Client: The target is an MmcQ/YjbR family DNA-binding protein from Rhizobiaceae.

Target sequence: MTHDEFAALALSLPGAVESAHFGTRDFRAPRIFATLPAPNRAALNFLPDQQALMGEVYGALFAAIPNKWGTRGWTHLHLKDCPHDVAESALTMAWKNVQPR

Starting nanobody: EVQLVESGGGLVQPGGSLRLSCAASGRLDDIFFMAWFRQAPGQEREFVAGIDLNQDIKLYADSVRGRFTNSRDNSKNTLYLQMNSLRAEDTAVYYCAAVTLVPSSGGLSKRLSYYWGQGTLVTVSS

Here is the predicted structure of the unmutated complex.
């Protein structure tokens, strides 16, 4: 899926807005729940259990970011051949994590 | 002690439908994901469909997307799989799973741990 397709899914979520962070597209509601750091890669604000689950279930599509953000749960999504419902589910998970409580 | 009991398997023609059920009981406090896996003869067990119990988000394997619908009934601790447009390649033993996180060796990370049901056979044949 393209960046614009990913962005459309992200922006369909309640309260989601697009911004930029050091030239990287980001999505907030109100905190950042997703970014587009590279042409074929998104990043998602997962919890550690969500990172483990999505890596197990969808293996080739998801990988922990190889830094301290990854140890906190932030996870790369490979966009090539990513089904729309997989991206929608992943974006919904990340979006729910940043909702006010 | 988590116990999972599957039902609803059987013989069906290609293009047909079946509904699987999984009744869960025991200590469910740490379960965050419930899922269906399947295993055909000579194959590894593969993920089919699941539900994140914290956020109620449904996940599907690529091979069943658009044909299978995953759901649950919280009041009965029951997971369902509605299987439509069945194909010969859907023939397998279907397992219910309940998933929790446990500490890895070394204690600094966590890994998935599974409780399994006994399985229910689905045969799709003319």
């Amino acid at each position: 899926m393209t960046h614009d397709e990913f962005a459309a899914l992200a922006l369909s979520l309640p309260g989601a807005v697009e911004s930029a962070h050091f030239g990287t597209r980001d999505f907030r509601a109100p905190r950042i729940f997703a970014t587009l750091p590279a042409p074929n890669r998104a990043a998602l604000n997962f919890l550690p259990d969500q990172q483990a689950l999505m890596g197990e279930v969808y293996g080739a599509l998801f990988a922990a970011i190889p830094n301290k953000w990854g140890t906190r749960g932030w996870t790369h999504l490979h966009l090539k051949d990513c089904p729309h419902d997989v991206a929608e589910s992943a974006l919904t998970m990340a979006w729910k994590n940043v909702q006010p409580r | 002690e988590v116990q999972l009991v599957e039902s609803g398997g059987g013989l069906v023609q290609p293009g047909g439908s079946l509904r699987l059920s999984c009744a869960a009981s025991g200590r469910l406090d740490d379960i965050f994901f419930m899922a269906w896996f399947r295993q055909a003869p000579g194959q590894e067990r593969e993920f089919v469909a699941g539900i994140d119990l914290n956020q109620d988000i449904k996940l599907y394997a690529d091979s069943v997307r658009g044909r299978f619908t995953n759901s649950r009934d919280n009041s009965k601790n029951t997971l369902y799989l509605q299987m439509n447009s069945l194909r010969a390649e859907d023939t397998a033993v279907y397992y219910c799973a309940a998933v929790t996180l446990v500490p890895s060796s070394g204690g600094l990370s966590k890994r998935l741990s599974y409780y399994w049901g006994q399985g229910t056979l689905v045969t799709v044949s003319s």

Consultant: All structures and binding outcomes here are computed predictions, with no measurements behind them.

Client: The first candidate is I57F, in the binder's CDR2, where isoleucine rests against the target's helical S89, T92 and M93. Is that bad news for binding?

Consultant: Yes, predicted binding suffers badly. Phenylalanine keeps target T92 and M93 but trades S89 for K96. Binder F33 loses target V57, while binder Q55 and L59 lose contacts with target M93. The ring is probably too bulky for its neighbours to stay seated.

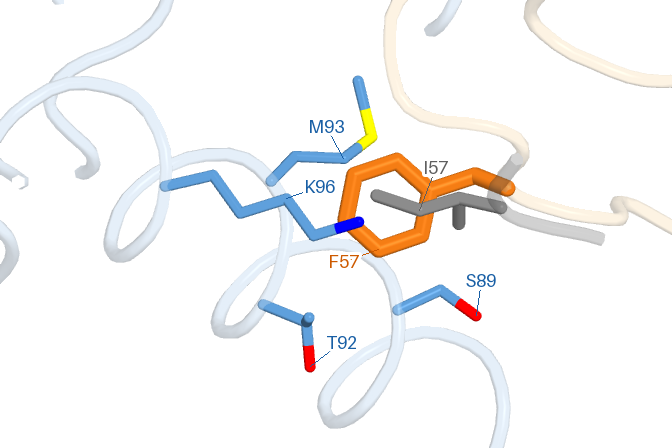
I57F beside target S89, T92, M93 and K96, with the old side chain gray, the new one orange and target residues blue. Here and below, any dashes link polar atoms that lie close in one sampled model; the text follows the consensus of the predictions, so the two can differ.

Client: Binder F33, in CDR1, lies against target L53 and V57. True or false: F33I binds less tightly than the running best, still the starting design.

Consultant: True, it is predicted to bind far less tightly. No reliable bound arrangement emerges, which suggests that a smaller, branched side chain cannot replace the ring on this hydrophobic stretch of helix.

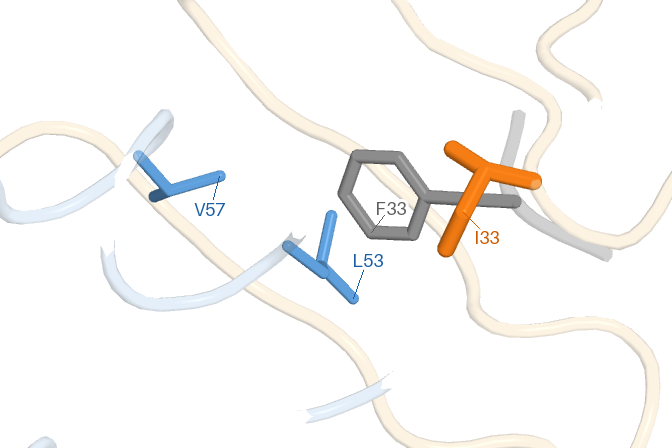
F33I with target L53 and V57.

Client: Binder S104, in CDR3, makes no lasting contact with the target. In which direction does S104G push binding?

Consultant: Nowhere; predicted binding stays about level. Glycine makes no lasting contact either, so there is probably little at stake here. Serine stays.

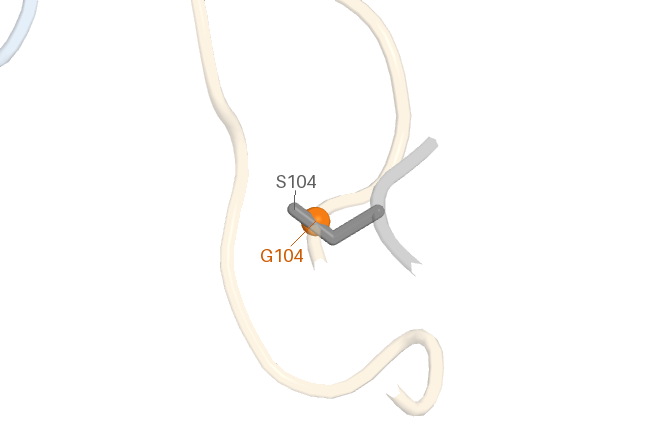
S104G, with no target residue near enough to draw.

Client: Binder D52, in CDR2, only grazes target L53. Is D52V a gain, a loss or neutral?

Consultant: A predicted gain, and it becomes the running best. Valine brushes target L53 and M93, while binder Q55 settles against M93 and loses its hydrogen bond to target N97. With direct contact so light, the benefit may come from removing a charge beside hydrophobic side chains.

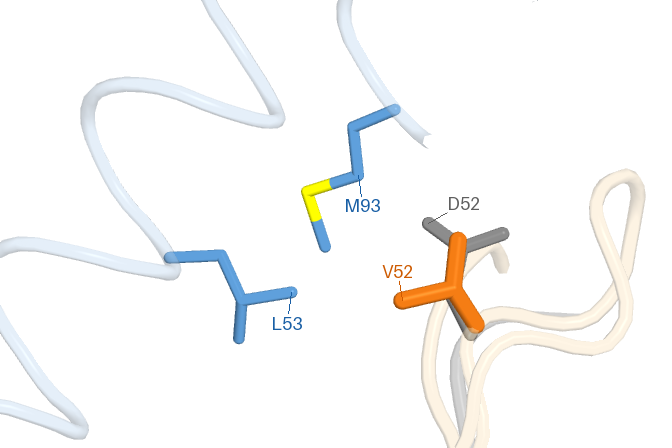
D52V near target L53 and M93.

Client: Binder F32, in CDR1, leans on target D49 and L53. Frankly, does F32L hurt?

Consultant: No, the prediction is neutral. Leucine holds target L53 and lets go of D49, suggesting that the hydrophobic contact is the one that matters. The running best keeps F32.

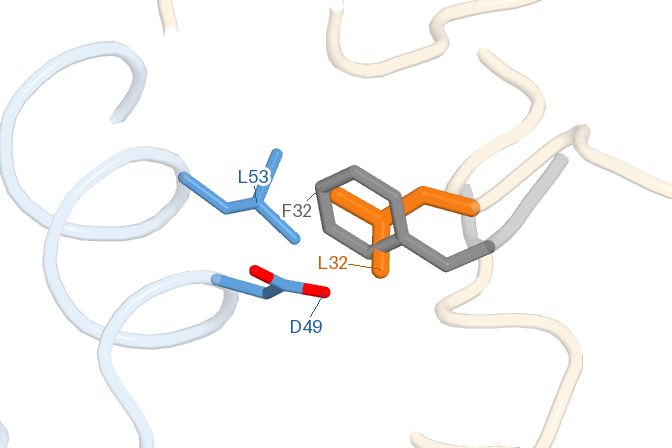
F32L with target D49 and L53.

Client: Binder L112, in CDR3, sits against target A52 and E56. True or false: L112R weakens binding.

Consultant: False; modelled binding is roughly equal. Arginine still lies against target A52 and forms a salt bridge with E56, which may just repay the cost of partly burying a charge. Leucine stays.

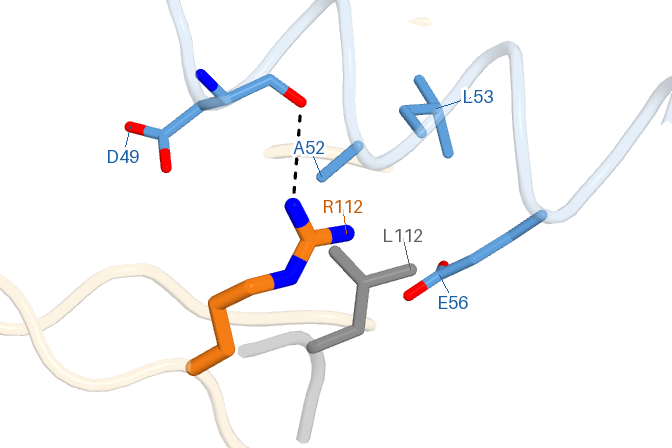
L112R with target D49, A52, L53 and E56, the old binder overlaid on the new pose.

Client: Binder Q55, in CDR2, hydrogen-bonds to target Q50 and the M93 backbone, rests on M93 and K96, and bonds to K96 through its own backbone. Which way does Q55L move binding?

Consultant: Upward, in the prediction, so it joins D52V in the running best. Leucine keeps the packing against target M93 and K96. The hydrogen bonds go, as does one from the binder's K58 backbone to target S89. A nonpolar side chain probably suits methionine and lysine's carbon stem, whereas exposed hydrogen bonds compete with water.

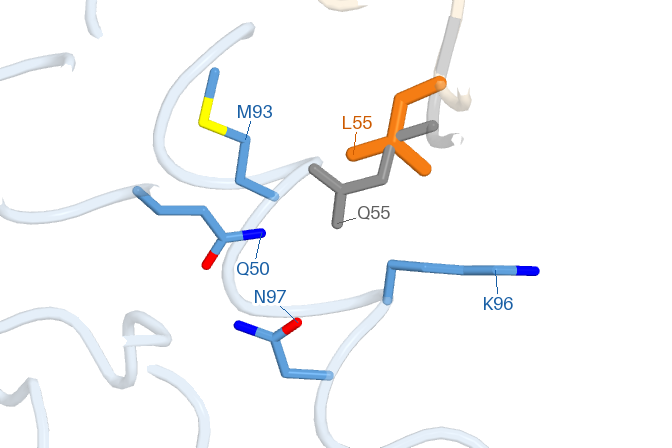
Q55L among target Q50, M93, K96 and N97.

Client: Binder L59, in CDR2, nestles against target M54 and Y58. How would you label L59Y: gain, loss or neutral?

Consultant: A large predicted loss. Tyrosine keeps both partners and adds target S89, so the contacts alone don't explain it. Perhaps the site tolerates neither the extra bulk nor the polar hydroxyl.

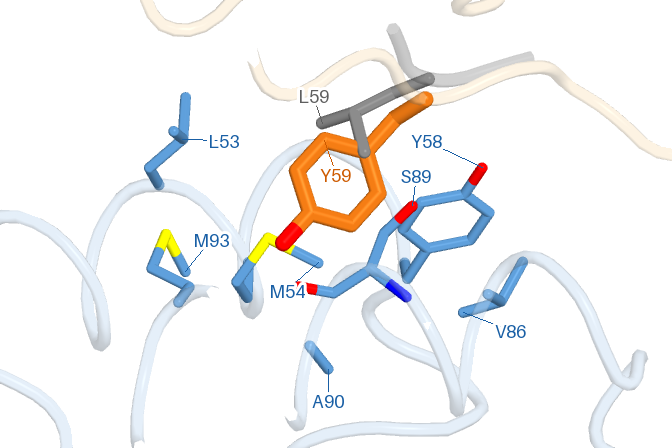
L59Y among target L53, M54, Y58, V86, S89, A90 and M93.

Client: In the running best, binder F33 rests on target L53. Is F33N bad news?

Consultant: Yes, computed binding drops sharply. Asparagine still reaches target L53, but a small polar amide is probably a poor replacement for a broad hydrophobic face.

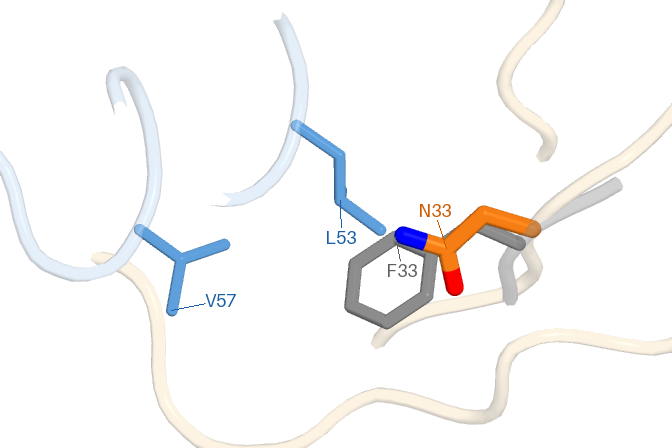
F33N beside target L53 and V57.

Client: Binder Y114, in CDR3, hydrogen-bonds to target E56. True or false: Y114D binds less tightly than the running best.

Consultant: True, its predicted binding is weaker. Aspartate finds no steady partner, and binder L112 slips off target A52. Besides losing the hydrogen bond, the substitution puts a negative charge near target E56, which likely repels it.

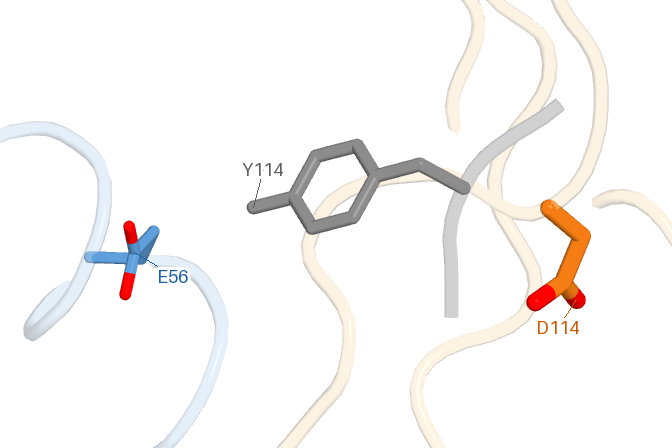
Y114D with target E56.

Client: Back to binder L59 and its packing against target M54 and Y58. Where does L59D send binding?

Consultant: Steeply downward, by prediction. This candidate has no dependable placement on the target, so its contacts are unknown. Burying a carboxylate among hydrophobic residues is a plausible cause.

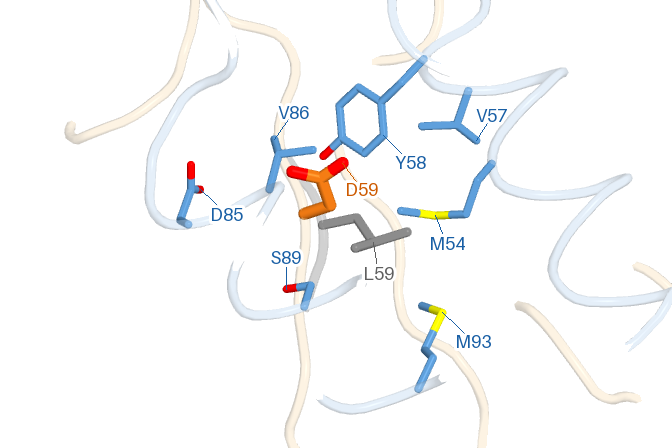
L59D overlaid on the earlier design's pose, with target residues including M54, V57, Y58 and M93.

Client: F33L puts leucine where the binder's ring meets target L53. Gain, loss or neutral?

Consultant: A loss, and predicted to be large. Leucine still touches target L53, and the binder's K58 backbone regains its bond to target S89. Since isoleucine, asparagine and leucine all do poorly, this position seems to need the ring's size and flat shape.

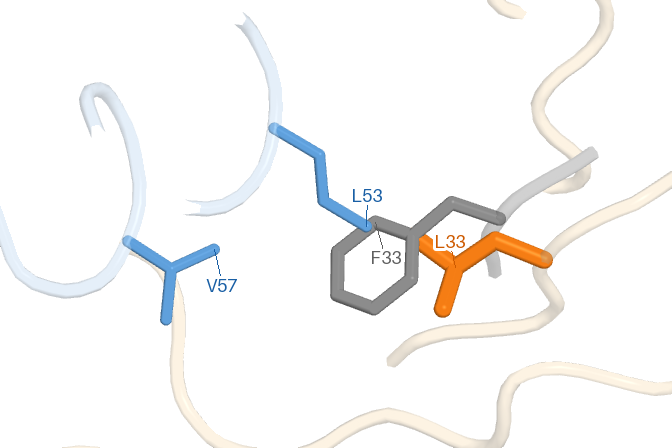
F33L next to target L53 and V57.

Client: Binder L112 now contacts target A52, L53 and E56. Plainly, does binding suffer with L112Q?

Consultant: Yes, it is expected to weaken. Glutamine gives up that packing for a hydrogen bond to the backbone of target D49, apparently too little compensation.

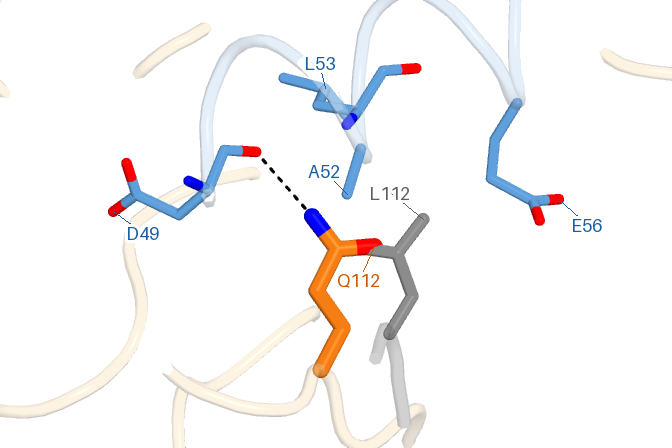
L112Q with target D49, A52, L53 and E56.

Client: Binder L55 lies against target M93 and K96. True or false: L55M loosens binding.

Consultant: False; predicted binding is about the same. Methionine keeps both partners, and backbone hydrogen bonds return, from binder M55 to target K96 and binder K58 to target S89. Either hydrophobic side chain seems adequate, with those bonds adding little. L55 stays.

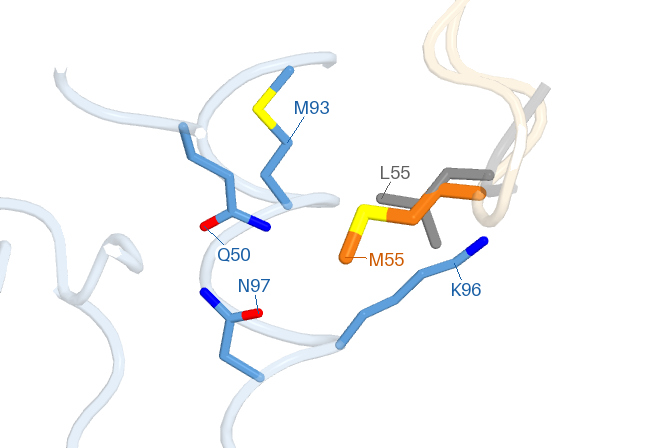
L55M among target Q50, M93, K96 and N97.

Client: Take binder L112 again, against target A52, L53 and E56. In which direction does L112N push binding?

Consultant: Downward, as modelled. Asparagine only skims target D49, A52 and L53. Binder Y114 gains packing against target E56, but binder F32 loses target L53. Both amides give up the packing on target A52 that leucine and arginine provide, which may be the difference.

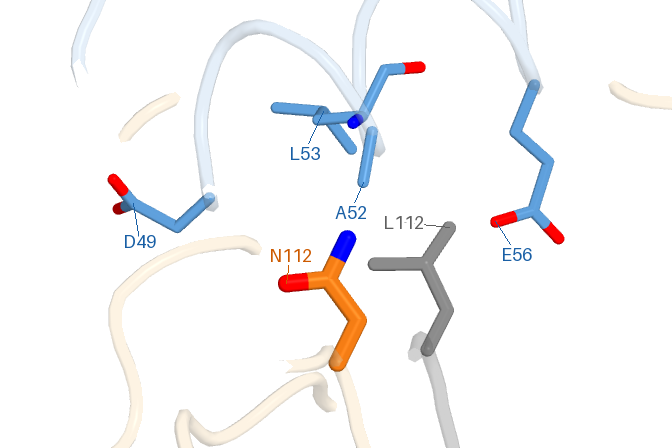
L112N near target D49, A52, L53 and E56.

Client: Binder F32 covers target D49 and L53. Would you call F32H a gain, a loss or neutral?

Consultant: A predicted loss. Histidine leaves target L53 and hardly reaches D49. As leucine is tolerated here, hydrophobicity appears to matter more than having a ring.

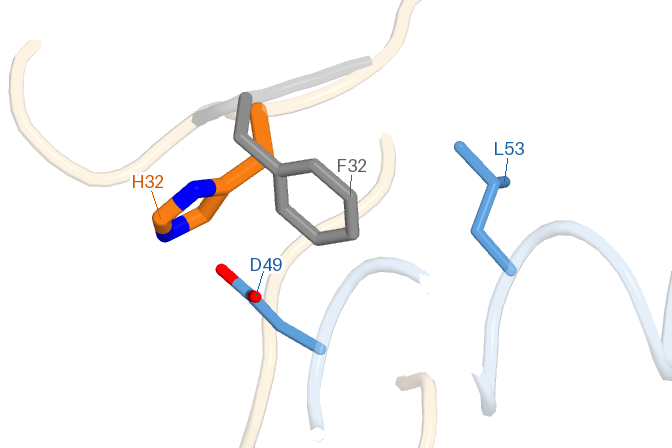
F32H beside target D49 and L53.

Client: Binder L101, in CDR3, touches target D49. Is L101F bad news for binding?

Consultant: No, good news: predicted binding rises, and this becomes the running best. Phenylalanine keeps target D49 and extends to P48 and A52. Its broader face probably covers nonpolar surface on that helix that leucine misses.

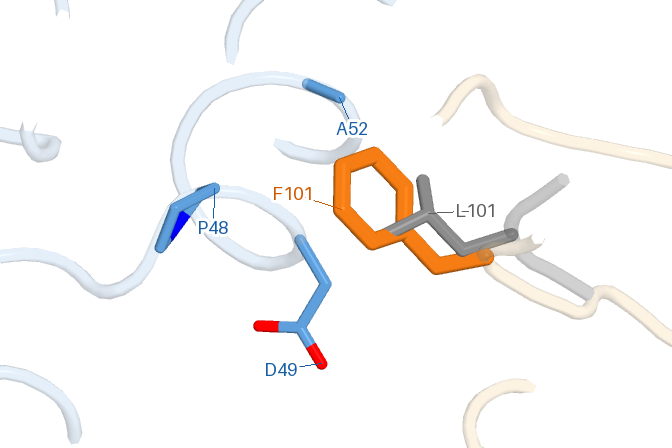
L101F with target P48, D49 and A52.

Client: Binder K58, in CDR2, makes only glancing contact with target S89. True or false: K58S binds less tightly than the running best.

Consultant: True, the prediction is weaker binding. Serine also just grazes target S89, but other contacts shift. Binder F33 gains target V57, binder L55 a backbone bond to target K96, and binder K110 a salt bridge to target D49. Meanwhile binder F32 loses target D49, and binder F101 loses target P48. These mixed changes give no clear explanation, and lysine stays.

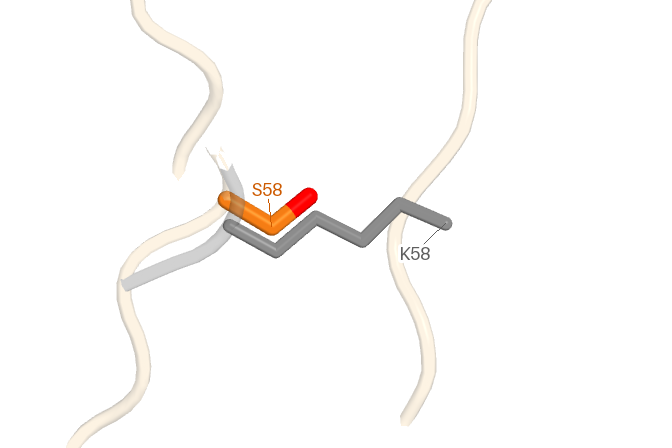
K58S, with no target residue close enough to show.

Client: Which design comes out best overall?

Consultant: The one carrying D52V, Q55L and L101F. It is predicted to bind far better than the starting nanobody, with a confidently modelled interface.

Final sequence: EVQLVESGGGLVQPGGSLRLSCAASGRLDDIFFMAWFRQAPGQEREFVAGIVLNLDIKLYADSVRGRFTNSRDNSKNTLYLQMNSLRAEDTAVYYCAAVTFVPSSGGLSKRLSYYWGQGTLVTVSS

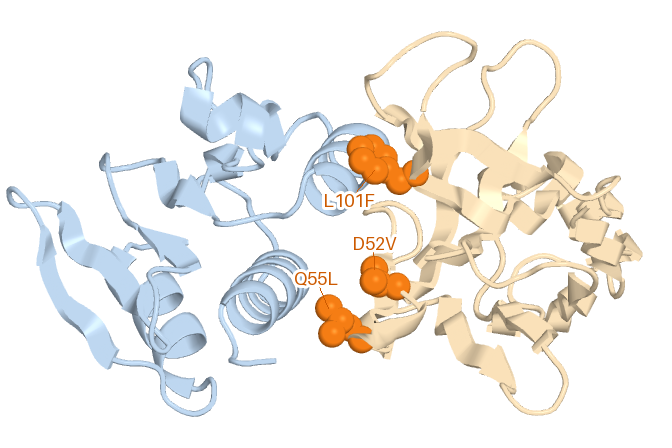
The final complex, with the target pale blue, the binder pale orange and the side chains from D52V, Q55L and L101F as orange spheres.

Client: So what does this target want from a binder?

Consultant: The predictions favor hydrophobic side chains sized to fit the target's helices. The most sensitive binder positions tested are 33, 57 and 59. They favor phenylalanine at 33 against target L53, isoleucine at 57 against target S89, T92 and M93, and leucine at 59 against target M54 and Y58.

Around that core, the binder does best with uncharged valine at 52, leucine or methionine at 55 beside target M93 and K96, and phenylalanine at 101 over target P48, D49 and A52. Position 32 accepts phenylalanine or leucine, and 112 accepts leucine or arginine, both reaching target A52 and E56. Binder K58 and Y114 are worth keeping, although neither is a prominent contact in the final complex.

The binder's framework also takes part, though no candidate tests it: F47 meets target V57, the Y60 backbone bonds to target Y58, and R65 rests on target P83 and forms a salt bridge with D85.

In the binder, the predictions argue against removing the ring at 33, adding one at 57 or 59, placing aspartate at 52, 59 or 114, and using histidine at 32 or an amide at 112. They give no support to trading well-fitted hydrophobic packing for an extra hydrogen bond.